How can a small protein grip a surface crowded with charged and polar groups that water already satisfies? That is the problem posed by this site on a SnoaL-like domain protein from Burkholderiaceae, where arginines and acidic residues mingle with hydrophobic side chains.

Target sequence: MSNEANLAASMACTATVFEFFRCLDERTHEKALSLFAPDGVWYRNGDELRGRESIGEALAARPDSRRTFHAVCNPLVSLADANHAEVRFFLMAFEAQRTDAASASPMTPSAVRRCVDTLTFDGQRWLIASKSSERHLPFV

Starting minibinder: SKKVIDNFELLSVSAKDSELEEGDYLKITALFRNKKTGKEVEVKVYIYKNYAEDDKGLKLRYKAAAVVSAGATEEEKELAKELKQLILDKLNG

Folding the sequences together gives this model.
């Protein structure tokens, strides 16, 4: 592939990863779900959420009273071929409930996670084939 | 009005909080055996605190999601939905 095509694919893969977390933070869960391939899998909390039905149920269970912010940091894209990619990144997640006092505590993430998304190109878009993470900080 | 859960025998149940995981959840893991086939199936239910506003302020109303293994039968998926709803009814009752 040309250098221009590789750059464009890398930017598109990164954009898909960013858009997923933006959708979580803005609570646009149907859009977030559409960013997975139909048979995509989300490895979460030691479980495998395979397919849009399972992923959609997990998204729907997110509390309405919770506000989140995800900082997606230091992405590294690897293009295996024209249709397959991997994005590695670090993630900090912040959350608060509507019941929290405004002065209760500093905004501090519980962990830094090391994340890997694999992506497939469907002819039009780069979609998430798998999403996984493990704790990077504090030490395991 | 028969419930799918009556076709299964509950073998064990355990609970684990989210610890350092994102989301502040409680995870219930229930192991069942299908009474007819003897096949074991594990159902996990993630439970989240949710606050809904009404005339008197914010009220705690739990939300949940159920997880079964890949390749689960339609009956096993229905079991998971029934378990989730049973838990929610007990918590929100």
């Amino acid at each position: 592939m040309s250098n221009e095509a590789n750059l464009a694919a890398s930017m598109a893969c990164t954009a898909t990863v960013f858009e997923f977390f933006r959708c979580l933070d803005e609570r646009t869960h149907e859009k977030a779900l559409s960013l997975f391939a139909p048979d995509g899998v989300w490895y979460r909390n030691g479980d495998e959420l395979r397919g849009r039905e399972s992923i959609g149920e997990a998204l729907a269970a997110r509390p309405d009273s919770r506000r989140t912010f995800h900082a997606v940091c230091n992405p590294l894209v690897s293009l295996a071929d024209a249709n397959h990619a991997e994005v590695r990144f670090f993630l900090m997640a912040f959350e608060a409930q509507r019941t929290d006092a405004a002065s209760a505590s500093p905004m501090t993430p519980s962990a830094v996670r090391r994340c890997v998304d694999t992506l497939t190109f469907d002819g039009q878009r780069w979609l998430i084939a798998s999403k996984s993470s493990e704790r990077h900080l504090p030490f395991v | 009005s028969k419930k799918v859960i009556d076709n299964f025998e509950l073998l064990s149940v355990s609970a684990k909080d989210s610890e350092l995981e994102e989301g502040d959840y409680l995870k219930i893991t229930a192991l069942f055996r299908n009474k007819k086939t003897g096949k074991e199936v594990e159902v996990k239910v993630y439970i989240y605190k949710n606050y809904a506003e009404d005339d008197k302020g914010l009220k705690l109303r739990y939300k949940a999601a159920a997880v079964v293994s890949a390749g689960a039968t339609e009956e096993e998926k229905e079991l998971a939905k029934e378990l989730k709803q049973l838990i929610l009814d007990k918590l929100n009752g």

All structures and effects on binding here are computed, not measured, and reflect a prediction model's judgment of the interface. Each trial alters the parent sequence, the best design so far, and its substitutions carry forward only if it ranks higher. Residues belong to the binder unless marked as the target's.

## Trial 1

Problem: What follows from L to I at position 58 and A to K at position 64, both in strands?

Solution: Computed binding goes down sharply. In the parent sequence, L58 rests against target R98, and A64 grazes target E57 and A61. The variant cannot be placed reliably, so contacts cannot explain the loss.

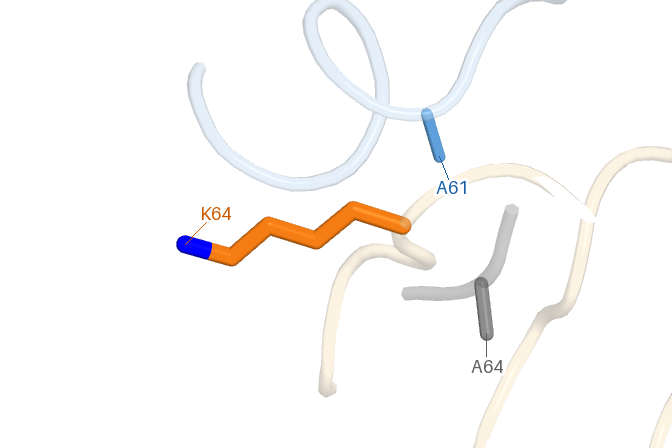
A to K at position 64, overlaid on the earlier pose near target A61, with the old side chain gray, the new one orange and the target blue. These views use one predicted model apiece and draw its polar contacts as dashes; the text counts only contacts that most of the models share.

## Trial 2

Problem: How do K to F at position 27, E to A at position 53 and A to L at position 65 fare?

Solution: Predicted binding is essentially unchanged. The first two substitutions remove salt bridges to target D47 and R98, respectively. L65 reaches target A58, while A66 loses its backbone hydrogen bond to target E57. Either those polar links contribute little, or added packing offsets them.

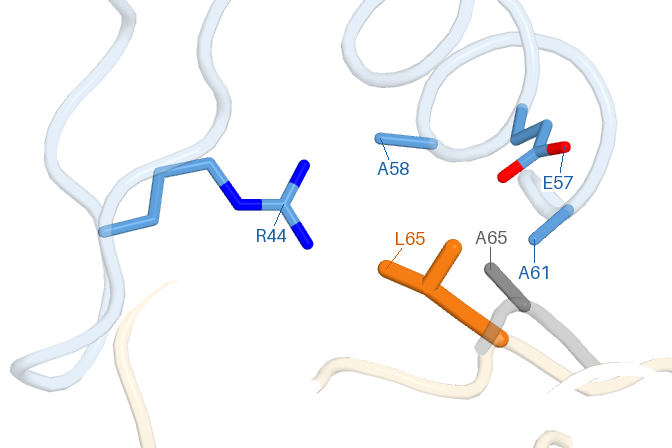
A to L at position 65, with target E57, A58 and A61.

## Trial 3

Problem: What comes of E to D at position 22, T to D at position 29 and Y to P at position 51?

Solution: The variant ranks far lower. Loop residue D22 gains a salt bridge to target R44, and position 29 stays off the interface. P51 loses tyrosine's contacts with target Q97 and T99 and its backbone hydrogen bond to target S65. Proline lacks a backbone NH and plausibly disrupts this strand.

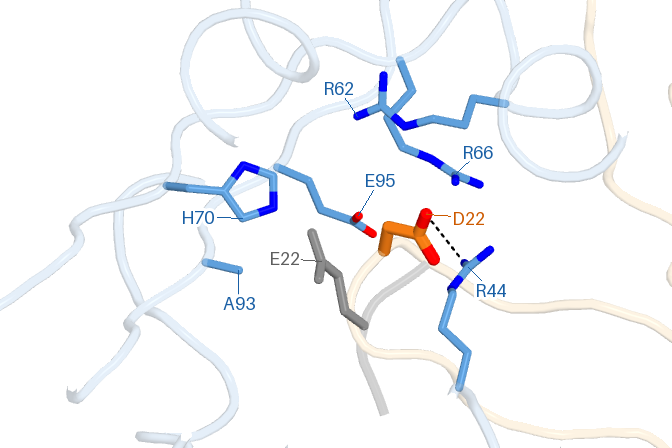
E to D at position 22, with target R44, R66 and H70.

## Trial 4

Problem: What happens with N to Y at position 50 and Y to Q at position 51?

Solution: Predicted binding is greatly reduced, and no dependable arrangement emerges. In the parent sequence, N50 hydrogen-bonds to the backbone of target D64 and S65, while Y51 lies against target Q97 and T99. Moving the bulky ring may spoil this fit.

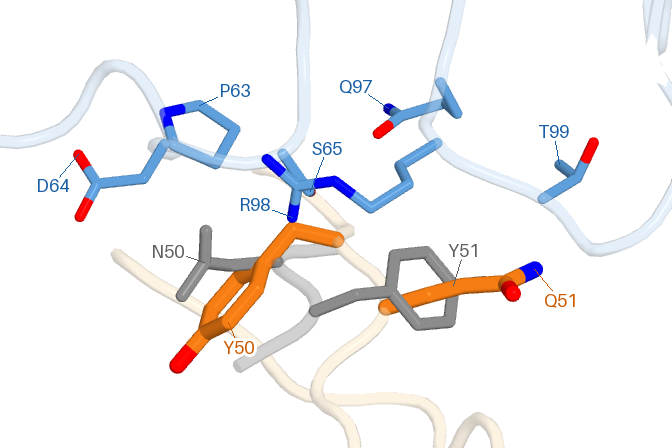
N to Y at position 50 and Y to Q at position 51, with target D64, S65 and Q97.

## Trial 5

Problem: How do Y to F at positions 25 and 48 and A to G at position 66 affect the design?

Solution: It ranks about the same. F25 still touches target N45 without hydrogen-bonding, F48 still covers target A61 and P63, and G66 keeps the backbone bond to target E57. Both tyrosine hydroxyls appear dispensable here.

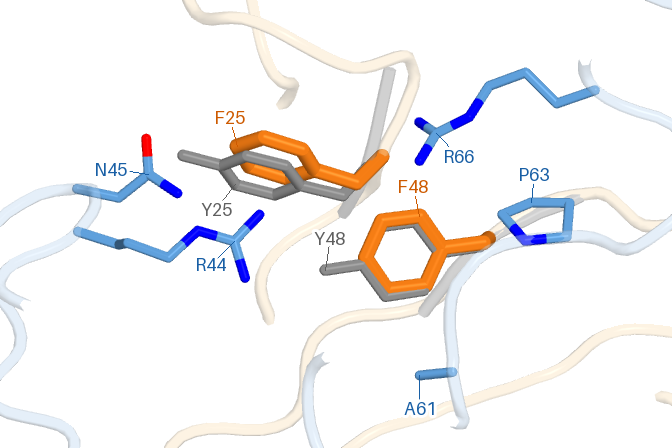
Y to F at positions 25 and 48, with target N45, A61 and P63.

## Trial 6

Problem: What follows from Y to N at position 46 and L to F at position 58?

Solution: Computed binding goes up, and this becomes the parent sequence. N46 gives up tyrosine's packing but still hydrogen-bonds to target D47. Where leucine meets only target R98, F58 spans target R98, T99 and D100, adding a backbone hydrogen bond to the last. The broad ring may suit this loop, though neither substitution is tested alone.

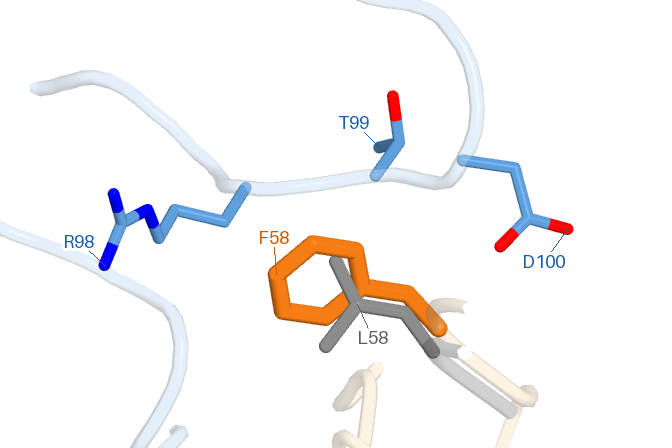
L to F at position 58, with target R98, T99 and D100.

## Trial 7

Problem: How do E to D at position 22 and Y to M at position 48 fare?

Solution: The pair is expected to hurt. D22 adds a salt bridge to target R66, but M48 loses tyrosine's hydrogen bond to target N45 and contact with target A61. Since phenylalanine is tolerated in trial 5, the missing ring is a likely cause.

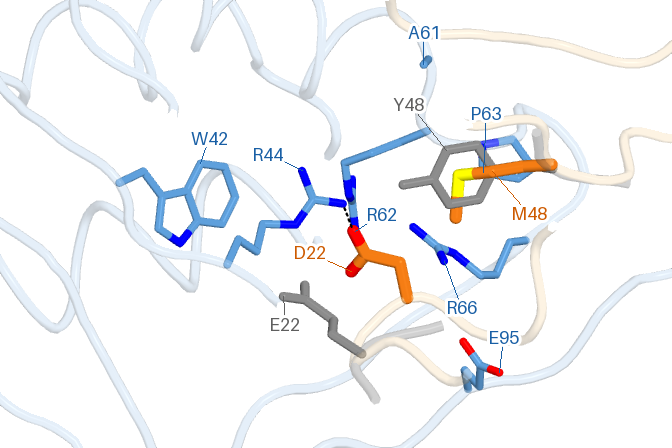
E to D at position 22 and Y to M at position 48, with target R44, A61, P63 and R66.

## Trial 8

Problem: What comes of Y to F at position 51 and K to P at position 63?

Solution: The variant is predicted to bind worse. F51 preserves tyrosine's contacts. P63 forfeits lysine's salt bridge to target D64 and hydrogen bonds to the backbone of target A60 and R62, making it the likelier cause.

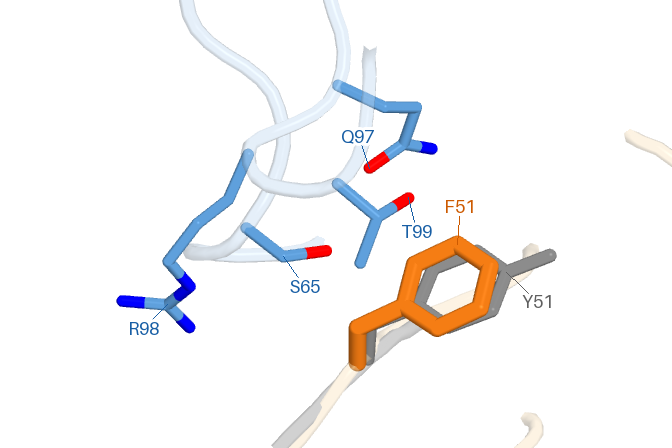
Y to F at position 51, with target S65, Q97, R98 and T99.

## Trial 9

Problem: What happens with A to V at position 65 and, in the helix, K to I at position 81?

Solution: Computed binding goes down. V65 adds contacts with target A58 and A61, but A66 and K84 lose their polar links to target E57. I81 also drops lysine's salt bridge to target E53. Extra hydrophobic contact apparently cannot repay these losses along an acidic target helix.

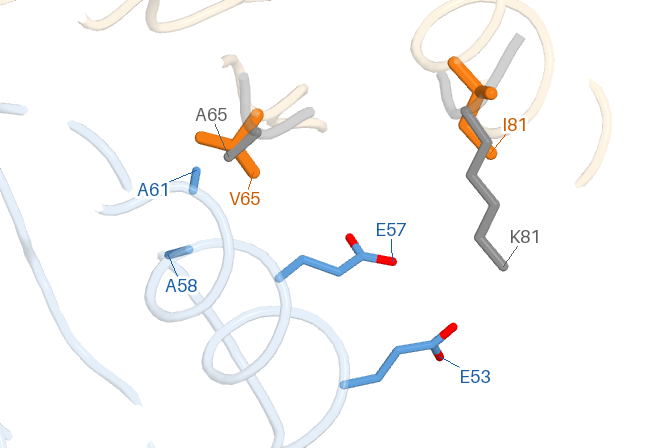
A to V at position 65 and K to I at position 81, with target E53, E57, A58 and A61.

## Trial 10

Problem: How do L to D at position 20, K to Q at position 81 and L to Y at position 83 fare?

Solution: Predicted binding is improved, giving a new parent sequence. L20 only skims the target, whereas D20 forms a salt bridge with target R44. Nearby, E19 takes over target R113 from E21, which now hydrogen-bonds to target W42. Q81 trades the bridge to target E53 for a hydrogen bond to target E57, and Y83 makes no lasting contact. Matching an acidic loop to an arginine-rich patch plausibly explains the gain, though D20 is not isolated.

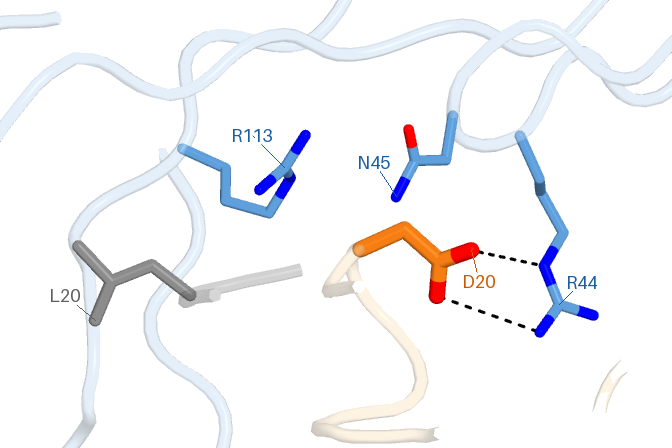
L to D at position 20, with the old binder overlaid on the new pose near target R44, N45 and R113.

## Trial 11

Problem: What follows from E to D at position 19, F to V at position 58 and K to I at position 63?

Solution: The variant is predicted to bind much worse, and the binder shifts. D19 keeps glutamate's partners, but V58 retains only target T99. I63 loses lysine's polar links and sits against target P63 and R66. Weakening two anchors together probably explains the drop.

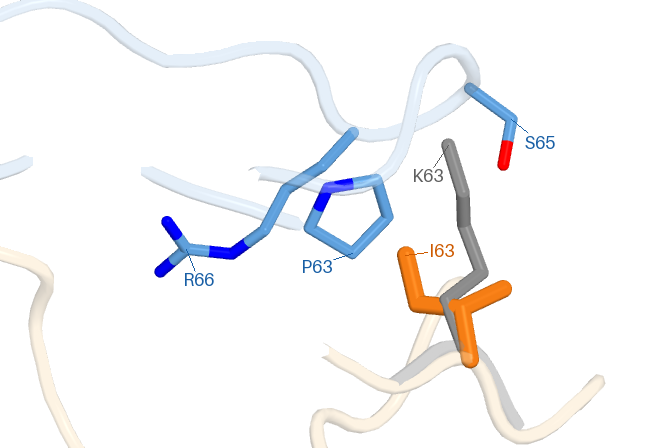
K to I at position 63, with the old binder overlaid on the new pose near target P63, S65 and R66.

## Trial 12

Problem: What comes of E to D at position 22 and V to F at position 67?

Solution: Computed binding holds about level. The shorter acid keeps the salt bridges to target R62 and R66. F67 stays on target L49 while exchanging target D47 for target E57 and A58. This suggests that the losses in trials 3 and 7 stem from D22's companion substitutions, although the parent sequences differ.

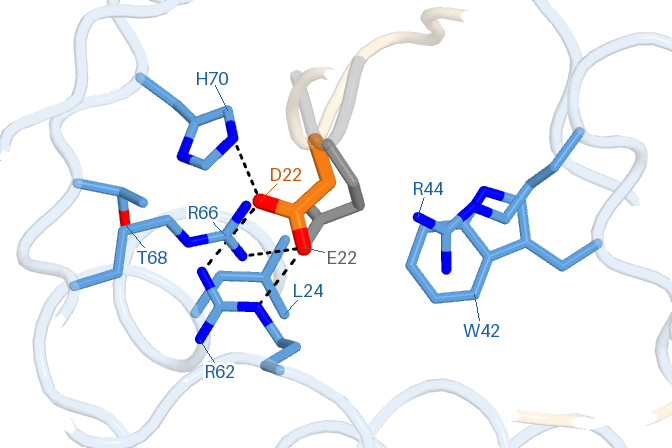
E to D at position 22, with target R62, R66 and H70.

## Trial 13

Problem: What happens with E to K at position 19, Y to M at position 51 and Q to M at position 81?

Solution: The ranking hardly moves. K19 loses the salt bridges to target R113 and R135, suggesting they matter little. M51 keeps the backbone bond to target S65 and contact with target T99, so a ring seems optional there. M81 touches target E57 instead of hydrogen-bonding to it.

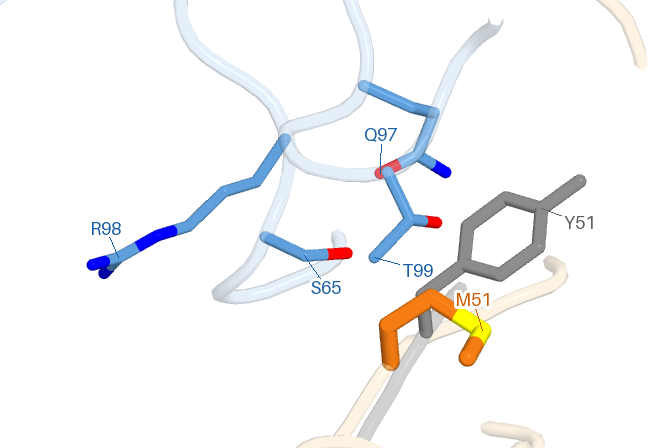
Y to M at position 51, with target S65, Q97 and T99.

## Trial 14

Problem: How do E to S at position 19 and A to F at position 66 fare?

Solution: The pair is expected to help and enters the parent sequence. S19 gives up the salt bridges and merely brushes target N45. F66 keeps the backbone bond to target E57 and now also leans against that residue. This added packing may supply the gain, but the two effects cannot be separated.

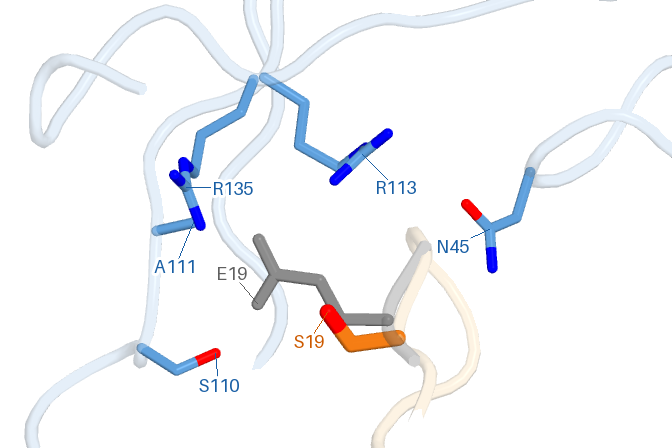
E to S at position 19, with target N45, R113 and R135.

## Trial 15

Problem: What follows from E to D at position 21, K to Y at position 27 and A to V at position 70?

Solution: Predicted binding is about the same. D21 keeps hydrogen bonds to target W42 and H70. Y27 replaces the salt bridge to target D47 with a hydrogen bond and packing, and V70 reaches target E48 as well as target R50. These look like even exchanges.

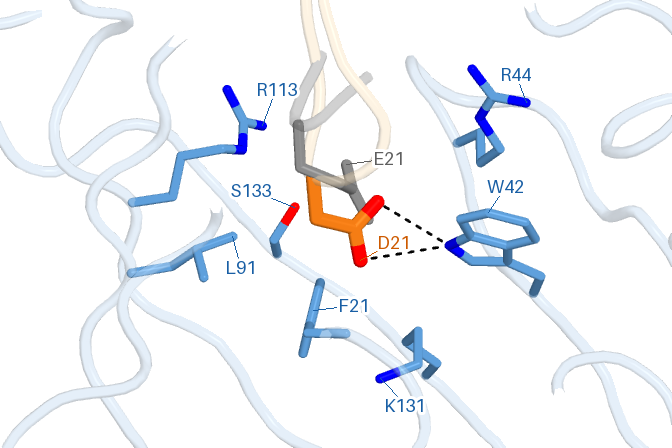
E to D at position 21, with target F21, W42 and S133.

## Trial 16

Problem: What comes of K to R at position 63 and A to I at position 64?

Solution: The variant ranks lower. R63 keeps lysine's partners, and I64, like alanine, scarcely reaches the target. S18 loses a hydrogen bond to target N45, but other links form, so the contacts offer no clear explanation.

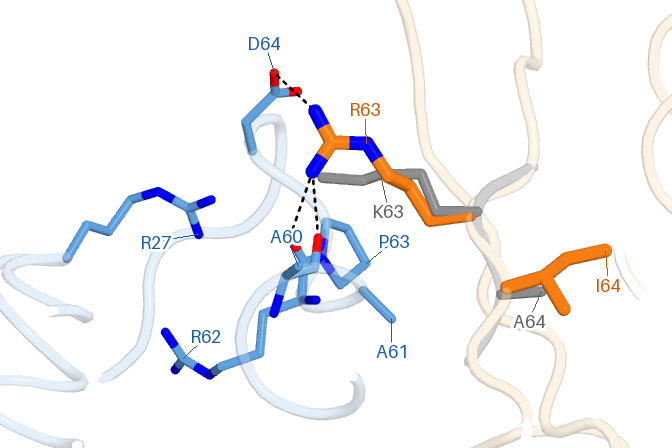
K to R at position 63 and A to I at position 64, with target R27, A61 and D64.

## What the target wants

The best design, from trial 14, ranks far higher than the start: SKKVIDNFELLSVSAKDSSDEEGDYLKITALFRNKKTGKEVEVKVNIYKNYAEDDKGFKLRYKAAFVVSAGATEEEKELAQEYKQLILDKLNG

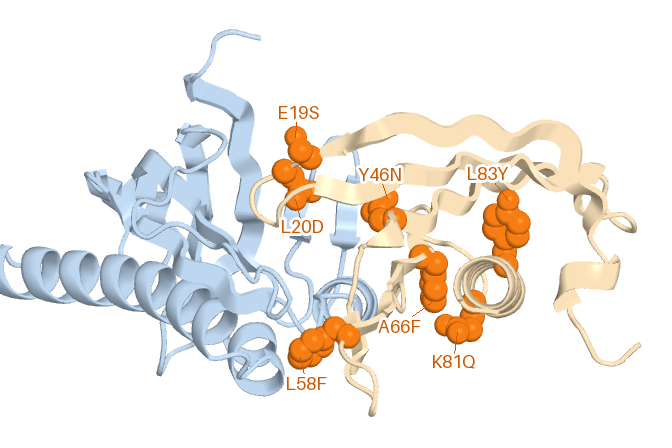
The final complex, with the target pale blue, the binder pale orange and side chains that differ from the start as orange spheres.

Because substitutions come in groups, preferences at single positions are inferences. The predictions favor an acidic loop at positions 20 to 22, facing target W42, R44, R62, R66 and H70. They also favor aromatic rings at position 48 against target A61 and P63, position 58 along target R98 to D100, and position 66 beside target E57.

Polar support comes from N46 at target D47, N50 and K63 around target D64, and the backbone of position 51 at target S65. Positions 19 and 27 appear tolerant.

The predictions disfavor proline at position 51, branched aliphatic residues at 58, replacing K63, enlarging A64, and trading polar links to target E53 and E57 for hydrophobic contact.